A nanobody against a bacterial immunity protein

Here was the target, an immunity protein from Pseudomonadota, or possibly one domain of it: MLEKAMQRDAEARYFEKEIKKLGELVLGDHTLLDRLDRTPSKSDFIDMYCTIAKEHGINFSKADLLIAVQEQKQGQDWIIPKKVLRMIADRF

And here was the starting nanobody: QVQLVESGGGLVQAGGSLRLSCAASGRTDIIRTTGWFRQAPGKEREFVAAINLRGGNTYYADSVKGRFTISRDNAKNTVYLQMNSLKPEDTAVYYCAAAEISLRRRFTEDMFDYWGQGTQVTVSS

A model of the two together, with the target as the first chain:
């Protein structure tokens, strides 16, 4: 139980760093923002965000991203930029 | 940085018309949505209309549908709000707002990045 909890905590910190890297990359590149902006649904947006991550060697799962989005909507730490969260919000 | 300047406000009799203009300057290439909000005395700022610049789709608050038309002139980086059949209830300060993302569903203040200074519209009964 303790060993499993420590492993989950370490994995969360790793993916958190990776998601933050992608957010910073996307904010600095209007071409990537435009690719995301063109997606018509939440599902397509999330898939594109993960695709961009893979293109740039950034490692996290779709499940980890969805958890991070939900946690930030609940007032958690800023690992996903406001502009990205706004794009997601506009797709509900 | 983006700057927005409204013009065209004024005093008009009920039933009359006005056309508001919003001229954008600066980094206009990053603008994806332009819209109008209004604030009457003692009330919160409310959404009026928006145009999605990528596809040209337009969106309206229920209270103005059929009376107001939003449009754009791409060559001049200007968005217009044609306001017809004006009512005293339309009296407000009208603000132009712009967003760096293409909005389609959620037109709340927090979705817009840039704001103009506002222009007064007064509709006399």
């Amino acid at each position: 139980m303790l060993e499993k909890a420590m492993q989950r905590d370490a994995e969360a910190r790793y993916f958190e760093k990776e998601i933050k890297k992608l957010g910073e990359l996307v904010l600095g590149d209007h071409t990537l923002l435009d690719r995301l902006d063109r997606t018509p649904s939440k599902s397509d947006f999330i898939d594109m965000y993960c695709t961009i991550a893979k293109e740039h060697g950034i490692n996290f799962s779709k499940a980890d991203l969805l958890i991070a989005v939900q946690e930030q909507k609940q007032g958690q730490d800023w690992i996903i930029p406001k502009k990205v969260l706004r794009m997601i919000a506009d797709r509900f | 940085q983006v700057q927005l300047v409204e013009s065209g406000g004024g005093l008009v009799q009920a039933g009359g018309s006005l056309r508001l203009s919003c001229a954008a300057s600066g980094r206009t290439d990053i603008i994806r949505t332009t819209g109008w909000f209004r604030q009457a005395p003692g009330k919160e700022r409310e959404f009026v209309a928006a145009i999605n610049l990528r596809g040209g789709n337009t969106y309206y608050a229920d209270s103005v549908k059929g009376r107001f038309t939003i449009s754009r002139d791409n060559a001049k980086n200007t968005v217009y709000l044609q306001m017809n059949s004006l009512k005293p209830e339309d009296t407000a300060v009208y603000y132009c707002a712009a967003a760096e993302i293409s909005l389609r569903r959620r037109f709340t203040e927090d979705m817009f990045d840039y704001w103009g200074q506002g222009t007064q519209v007064t509709v006399s009964s």

Now for the site, with residues numbered sequentially along each chain rather than by an antibody scheme. On the target, one helical stretch supplied His30, Leu33, Asp34, Asp37 and Arg38, and another supplied Lys83, Arg86, Met87, Ala89 and Asp90, with Thr39, Pro40 and Arg91 in adjoining loops. The nanobody met this highly charged surface mostly through CDR3, with help from CDR1 and CDR2.

Keep in mind that every structure and every change in binding here was computed, and none was measured. Each trial altered the nanobody and was compared with the best design so far, which we'll call the reference. At first, that was the starting sequence.

Trial 1. We began in CDR1 with Arg32Ile, and the modelled interaction got weaker. The arginine had formed a salt bridge with the target's Asp34, whereas isoleucine only grazed the target's Asp37. The binder's Arg54 also stopped packing against the target's Arg38. A short, uncharged side chain probably had little to offer this acidic patch, and the substitution was dropped.

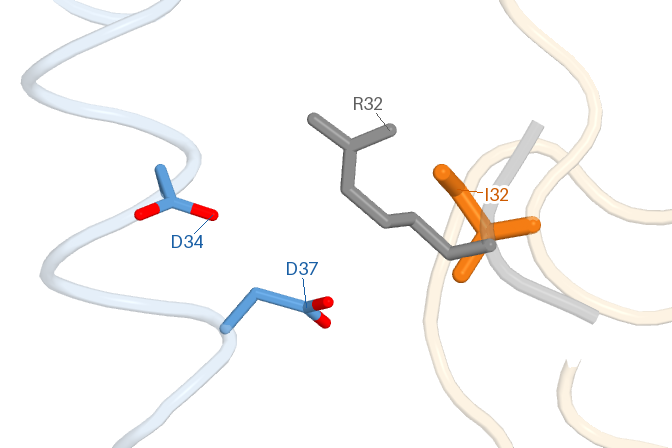
Arg32Ile beside the target's Asp34 and Asp37, with the old side chain in gray, the new one in orange and target residues in blue. Throughout, dashed lines are the polar contacts of just the one model drawn; the discussion ignores those that don't recur across predictions.

Trial 2. Arg104Ile and Asp113Tyr, both in CDR3, together weakened the modelled interaction. Isoleucine kept the backbone hydrogen bond to the target's Asp90, packed on its Pro40 and removed a positive charge from beside its Arg91, but gave up arginine's hydrogen bond to the target backbone at Thr39. Tyrosine hardly reached the target's Arg86, with which Asp113 had formed a salt bridge. Either lost polar contact could have been responsible, and neither substitution was kept.

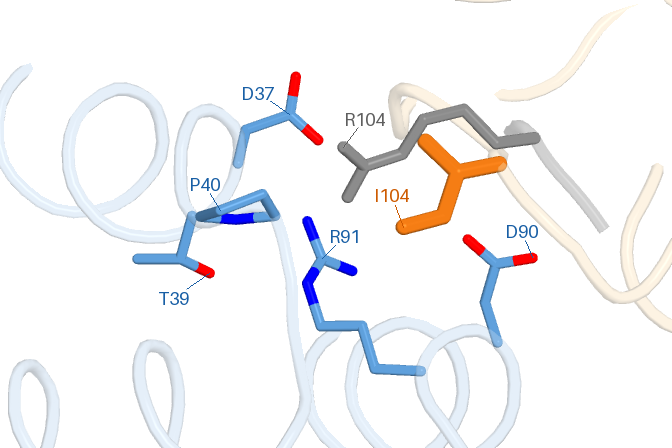
Arg104Ile among the target's Asp37, Thr39, Pro40, Asp90 and Arg91.

Trial 3. With Arg105Lys, the modelled interaction stayed about the same. Like arginine, lysine used its backbone to bond with the target's Asp90, and it both packed on the target's Phe92 and hydrogen-bonded to that residue's backbone. The bond to the target backbone at Arg91 disappeared, apparently at little cost. The reference stood.

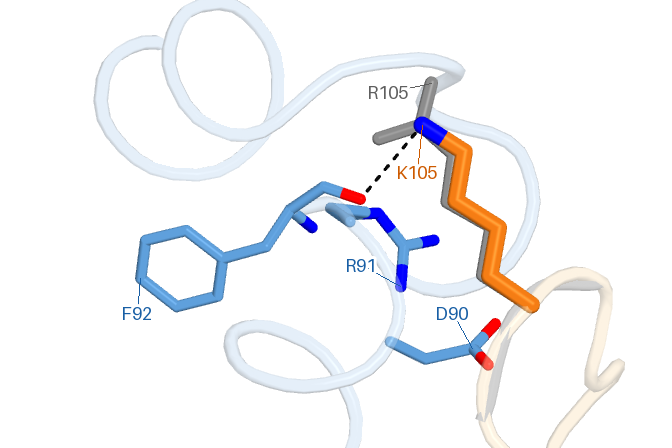
Arg105Lys with the target's Asp90, Arg91 and Phe92.

Trial 4. Next came Arg104Val with Asp113Thr, and the modelled interaction was weaker. Valine retained only the backbone bond to the target's Asp90, and threonine could not replace the salt bridge to its Arg86. Elsewhere, the binder's Arg54 lost its salt bridge with the target's Asp37, and the binder's Arg105 let go of the target's Phe92. The same positions had now lost their charges twice, but always together, so we could not separate their effects. The pair was discarded.

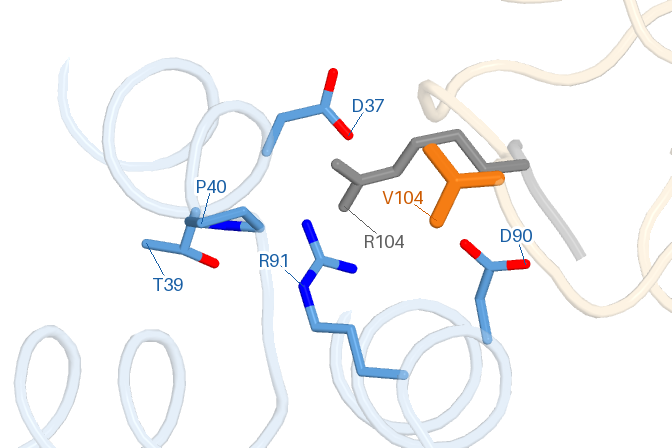
Arg104Val with the target's Asp37, Thr39, Pro40, Asp90 and Arg91.

Trial 5. Combining Ser102Lys and Leu103Ile gave a weaker modelled interaction. Serine had hydrogen-bonded to the target's Asp37 through both backbone and side chain. You might expect lysine to form a salt bridge there, but it kept the backbone bond and otherwise just lay against the aspartate. Isoleucine largely lost leucine's packing on the target's Asp90, and the binder's Arg54 lost contact with the target's Asp37 and Arg38. Lysine may have been too long for the spot, though either substitution could have contributed. Both were left behind.

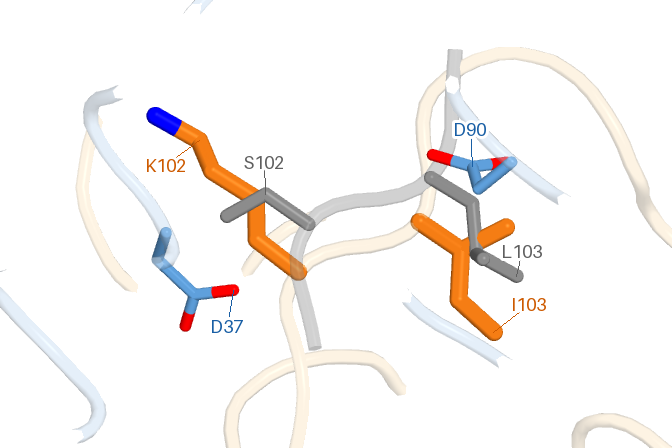
Ser102Lys and Leu103Ile with the target's Asp37 and Asp90.

Trial 6. After Arg105Trp, the modelled interaction got weaker. Tryptophan kept the backbone bond to the target's Asp90 and packed against its Asp90 and Arg91, but the hydrogen bonds to the target backbone and the packing on its Phe92 were gone. A bulky, rigid ring perhaps fitted less easily here than flexible arginine or lysine. Arginine stayed in the reference.

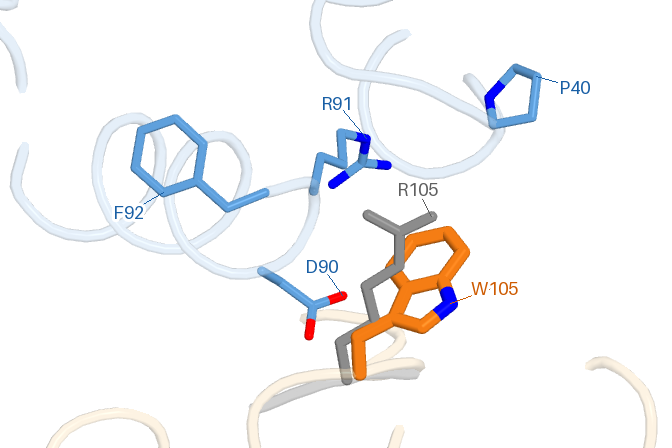
Arg105Trp near the target's Pro40, Asp90, Arg91 and Phe92.

Trial 7. Arg106Lys was paired with Asp113Phe, and the modelled interaction came out weaker. Lysine preserved the backbone bond to the target's Asp90 but not arginine's packing on its Ala89. Phenylalanine rested on the target's Arg86, where aspartate had made a salt bridge. An aromatic ring can sit well against arginine, but it may have been a poor exchange for an opposite charge. With the causes entangled, neither substitution went forward.

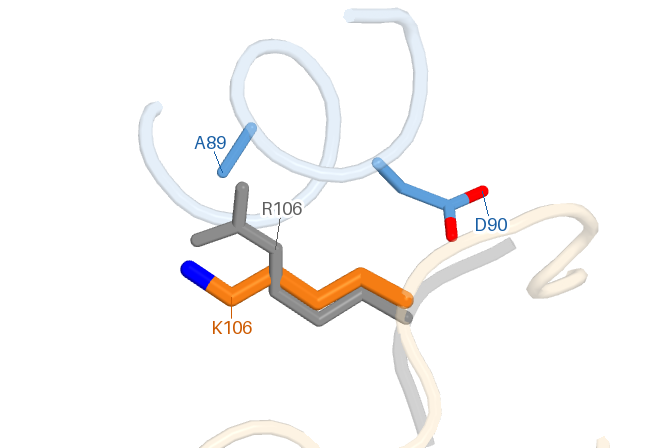
Arg106Lys with the target's Ala89 and Asp90.

Trial 8. Ser102Ala together with Asp113Ser made the modelled interaction far weaker. The complex could no longer be predicted with confidence, so there were no new contacts we could trust. The substitutions removed the hydroxyl that had bonded to the target's Asp37 and the carboxylate that had paired with its Arg86. Losing a hold on both helical stretches at once was a plausible explanation, and the reference was retained.

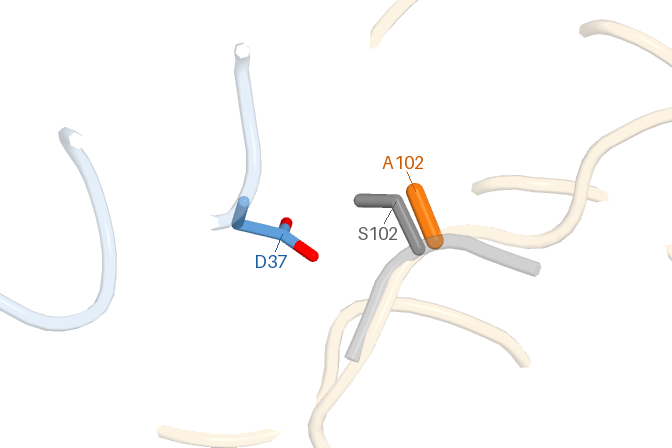
Ser102Ala beside the target's Asp37, with the variant superimposed on the earlier design's pose.

Trial 9. On its own, Met111Gln weakened the modelled interaction. Glutamine packed on the target's Arg86 as methionine had. The binder even gained packing from Ile30 to the target's His30, and a salt bridge from Arg104 to the target's Asp90. The contacts did not explain this result, and methionine was kept.

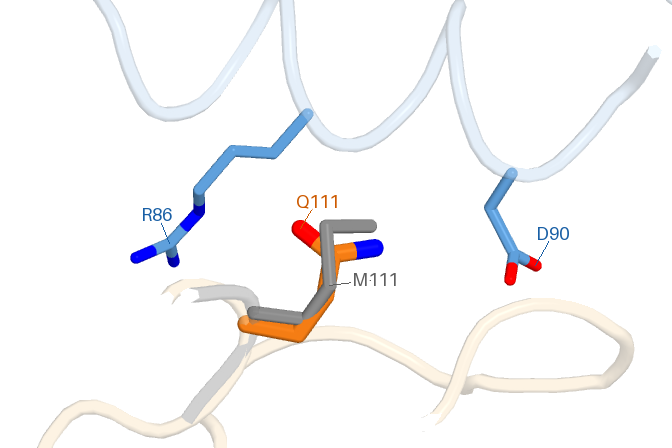
Met111Gln with the target's Arg86 and Asp90.

Trial 10. Then came Arg105Gly, and the modelled interaction got stronger. Glycine made no lasting contact with the target, giving up all that arginine had done at the target's Asp90, Arg91 and Phe92, and the nanobody settled into a different pose. Its Ile30 now packed on the target's His30, its Ile101 traded the target's Arg86 for Leu33, and its Leu103 moved from the target's Asp90 to Arg86. Glycine permits backbone shapes that other residues resist, so it may have freed CDR3 to find a seating that arginine, lysine and tryptophan did not favor. This design became the reference.

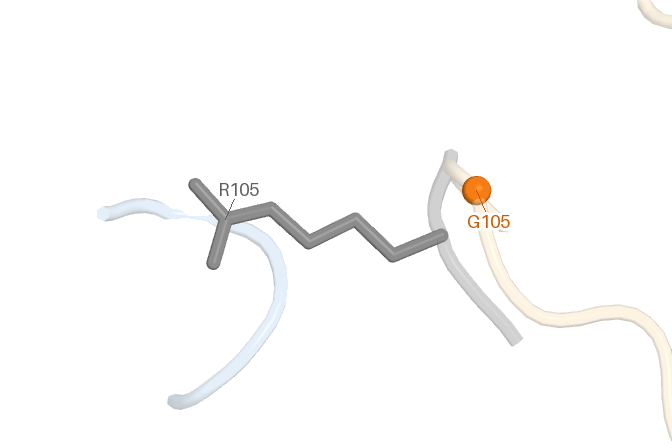
Arg105Gly, with the old binder superimposed on the new pose and no target residue near enough to draw.

Trial 11. Glu100Asn and Leu103Asn left the modelled interaction essentially unchanged. Glutamate had formed a salt bridge with the target's Lys83 and had packed on and hydrogen-bonded to its His30, while asparagine made only a hydrogen bond to that lysine. At position 103, packing on the target's Arg86 gave way to a faint touch on its Asp90. A new hydrogen bond from the binder's Thr108 to the target's Arg86 may have offset the losses. The pair was not adopted.

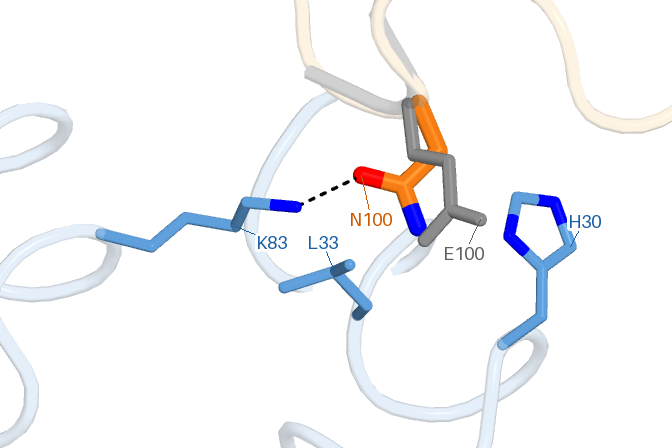
Glu100Asn with the target's His30, Leu33 and Lys83.

Trial 12. Arg32Lys in CDR1 and Gly55Asp in CDR2 strengthened the modelled interaction. Lysine maintained the salt bridge with the target's Asp34, which isoleucine had failed to do. Neither glycine nor aspartate at position 55 held a steady contact with the target, and the binder's Arg104 lost its backbone bond to the target's Asp90. So the contacts left the gain unexplained, and we could not credit either substitution alone. Both joined Gly105 in the new reference.

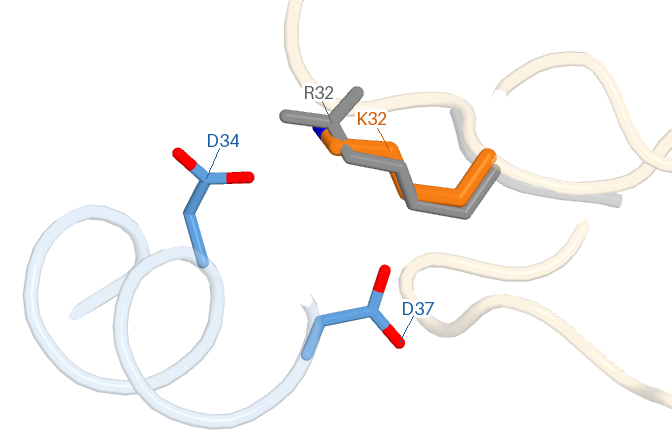
Arg32Lys with the target's Asp34 and Asp37.

Trial 13. With Leu103Asp, the modelled interaction became weaker. Aspartate replaced leucine's packing on the target's Arg86 with a salt bridge, but it also put a negative charge close to the target's Asp90. Neutral asparagine had been tolerated here, albeit alongside another substitution, which suggested that repulsion was part of the cost. Leucine remained.

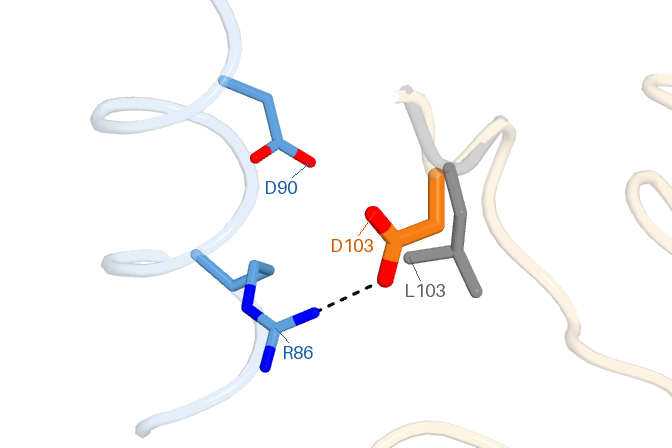
Leu103Asp with the target's Arg86 and Asp90.

Trial 14. Gly105Arg was tried with Met111Lys, and the modelled interaction got much weaker. In the reference, the backbones of Gly105 and Arg106 were by now hydrogen-bonded to the target's Arg86. Those bonds vanished, and the restored arginine bonded to the target backbone at Ala89. Lysine packed on the target's Arg86 as methionine had, though now with a like charge, and the binder's Asp110 gained a salt bridge and a backbone bond to that same arginine. Either substitution might have done the damage, and both were rejected.

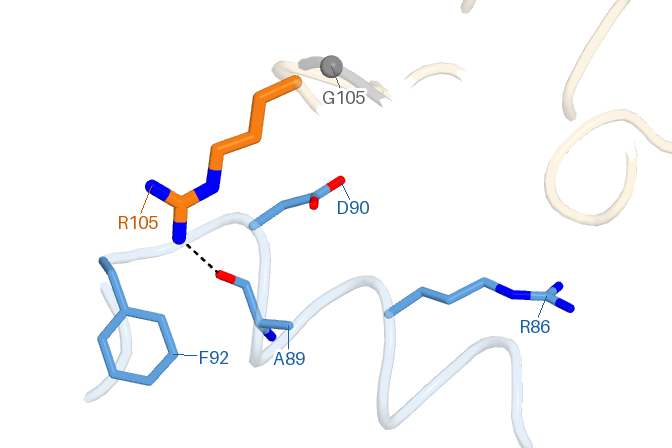
Gly105Arg near the target's Arg86, Ala89, Asp90 and Phe92.

Trial 15. Phe107Tyr made no appreciable difference to the modelled interaction. Both rings barely brushed the target's Arg86, so the added hydroxyl seemed to have little to engage. The binder's Arg104 regained its backbone bond to the target's Asp90 without evident benefit, and the reference did not change.

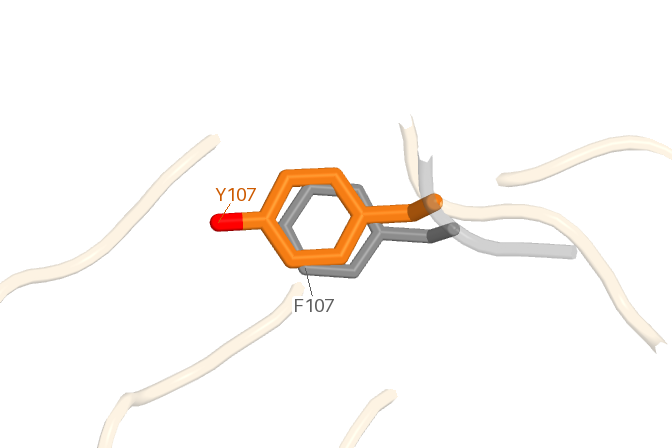
Phe107Tyr, with no target residue close enough to be shown.

Trial 16. Glu100Asp came with Gly105Arg, and the modelled interaction was far weaker. Aspartate kept the salt bridge to the target's Lys83 and hydrogen-bonded to its His30, where glutamate had packed. Arginine returned to its original partners on the target, Asp90, Arg91 and Phe92, while the backbone bonds from positions 105 and 106 to the target's Arg86 were lost again. This trial did not isolate the arginine, but read alongside trials 10 and 14, it made arginine the likelier cause. Neither substitution was kept.

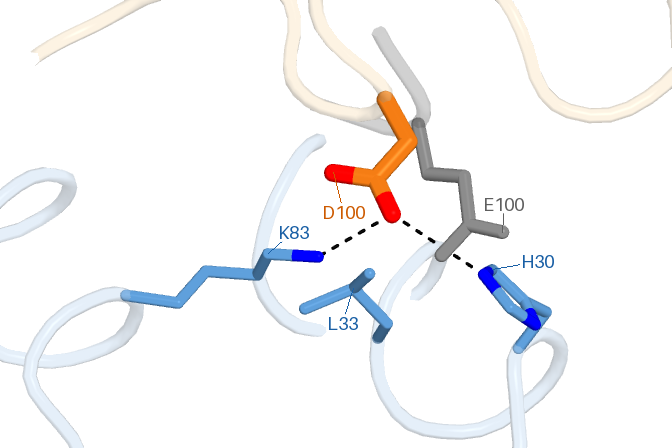
Glu100Asp with the target's His30, Leu33 and Lys83.

The best design was therefore the one from trial 12, carrying Arg32Lys, Gly55Asp and Arg105Gly. Its modelled interaction was far stronger than that of the starting nanobody, and its interface was predicted with confidence.

Here was its sequence: QVQLVESGGGLVQAGGSLRLSCAASGRTDIIKTTGWFRQAPGKEREFVAAINLRDGNTYYADSVKGRFTISRDNAKNTVYLQMNSLKPEDTAVYYCAAAEISLRGRFTEDMFDYWGQGTQVTVSS

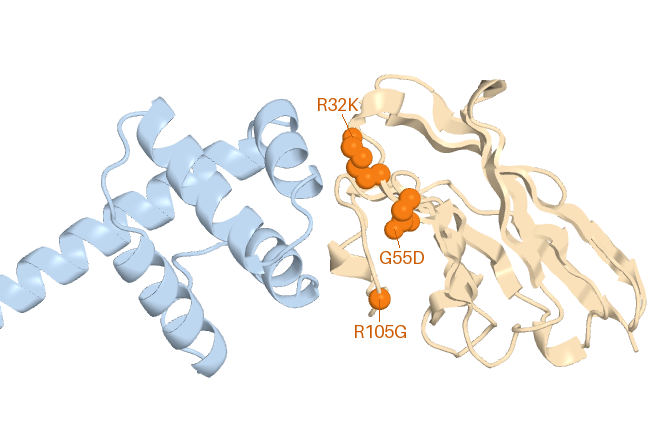
The whole final complex, with the target in pale blue, the binder in pale orange and the side chains that differ from the start as orange spheres.

So what did this target want from a binder? Along its acidic patch, the predictions favored positive charge, with lysine or arginine at binder position 32 facing the target's Asp34, and the binder's Arg54, never itself varied, bridging to the target's Asp34 and Asp37. A small hydroxyl at position 102 appeared to suit the target's Asp37. The target's Lys83 was met by the binder's Glu100 and Asp113, the latter having started out on the target's Arg86. Every design without Asp113 fared worse, although each carried another substitution too.

Between the charges, the favored design packed nonpolar side chains: Ile30 on the target's His30, Ile101 on its Leu33, Lys83 and Met87, and Leu103 and Met111 on its Arg86. Most clearly, the predictions favored glycine at position 105, in a loop whose backbone bonded to the target's Arg86 while the binder's Arg104 packed on the target's Asp90 and its Arg106 formed a salt bridge there. They argued against a large side chain at 105, a negative charge at 103, a polar replacement for Met111 and the loss of charge at 32. They also cautioned against judging by contacts alone, since a side chain with many partners was not always one worth keeping.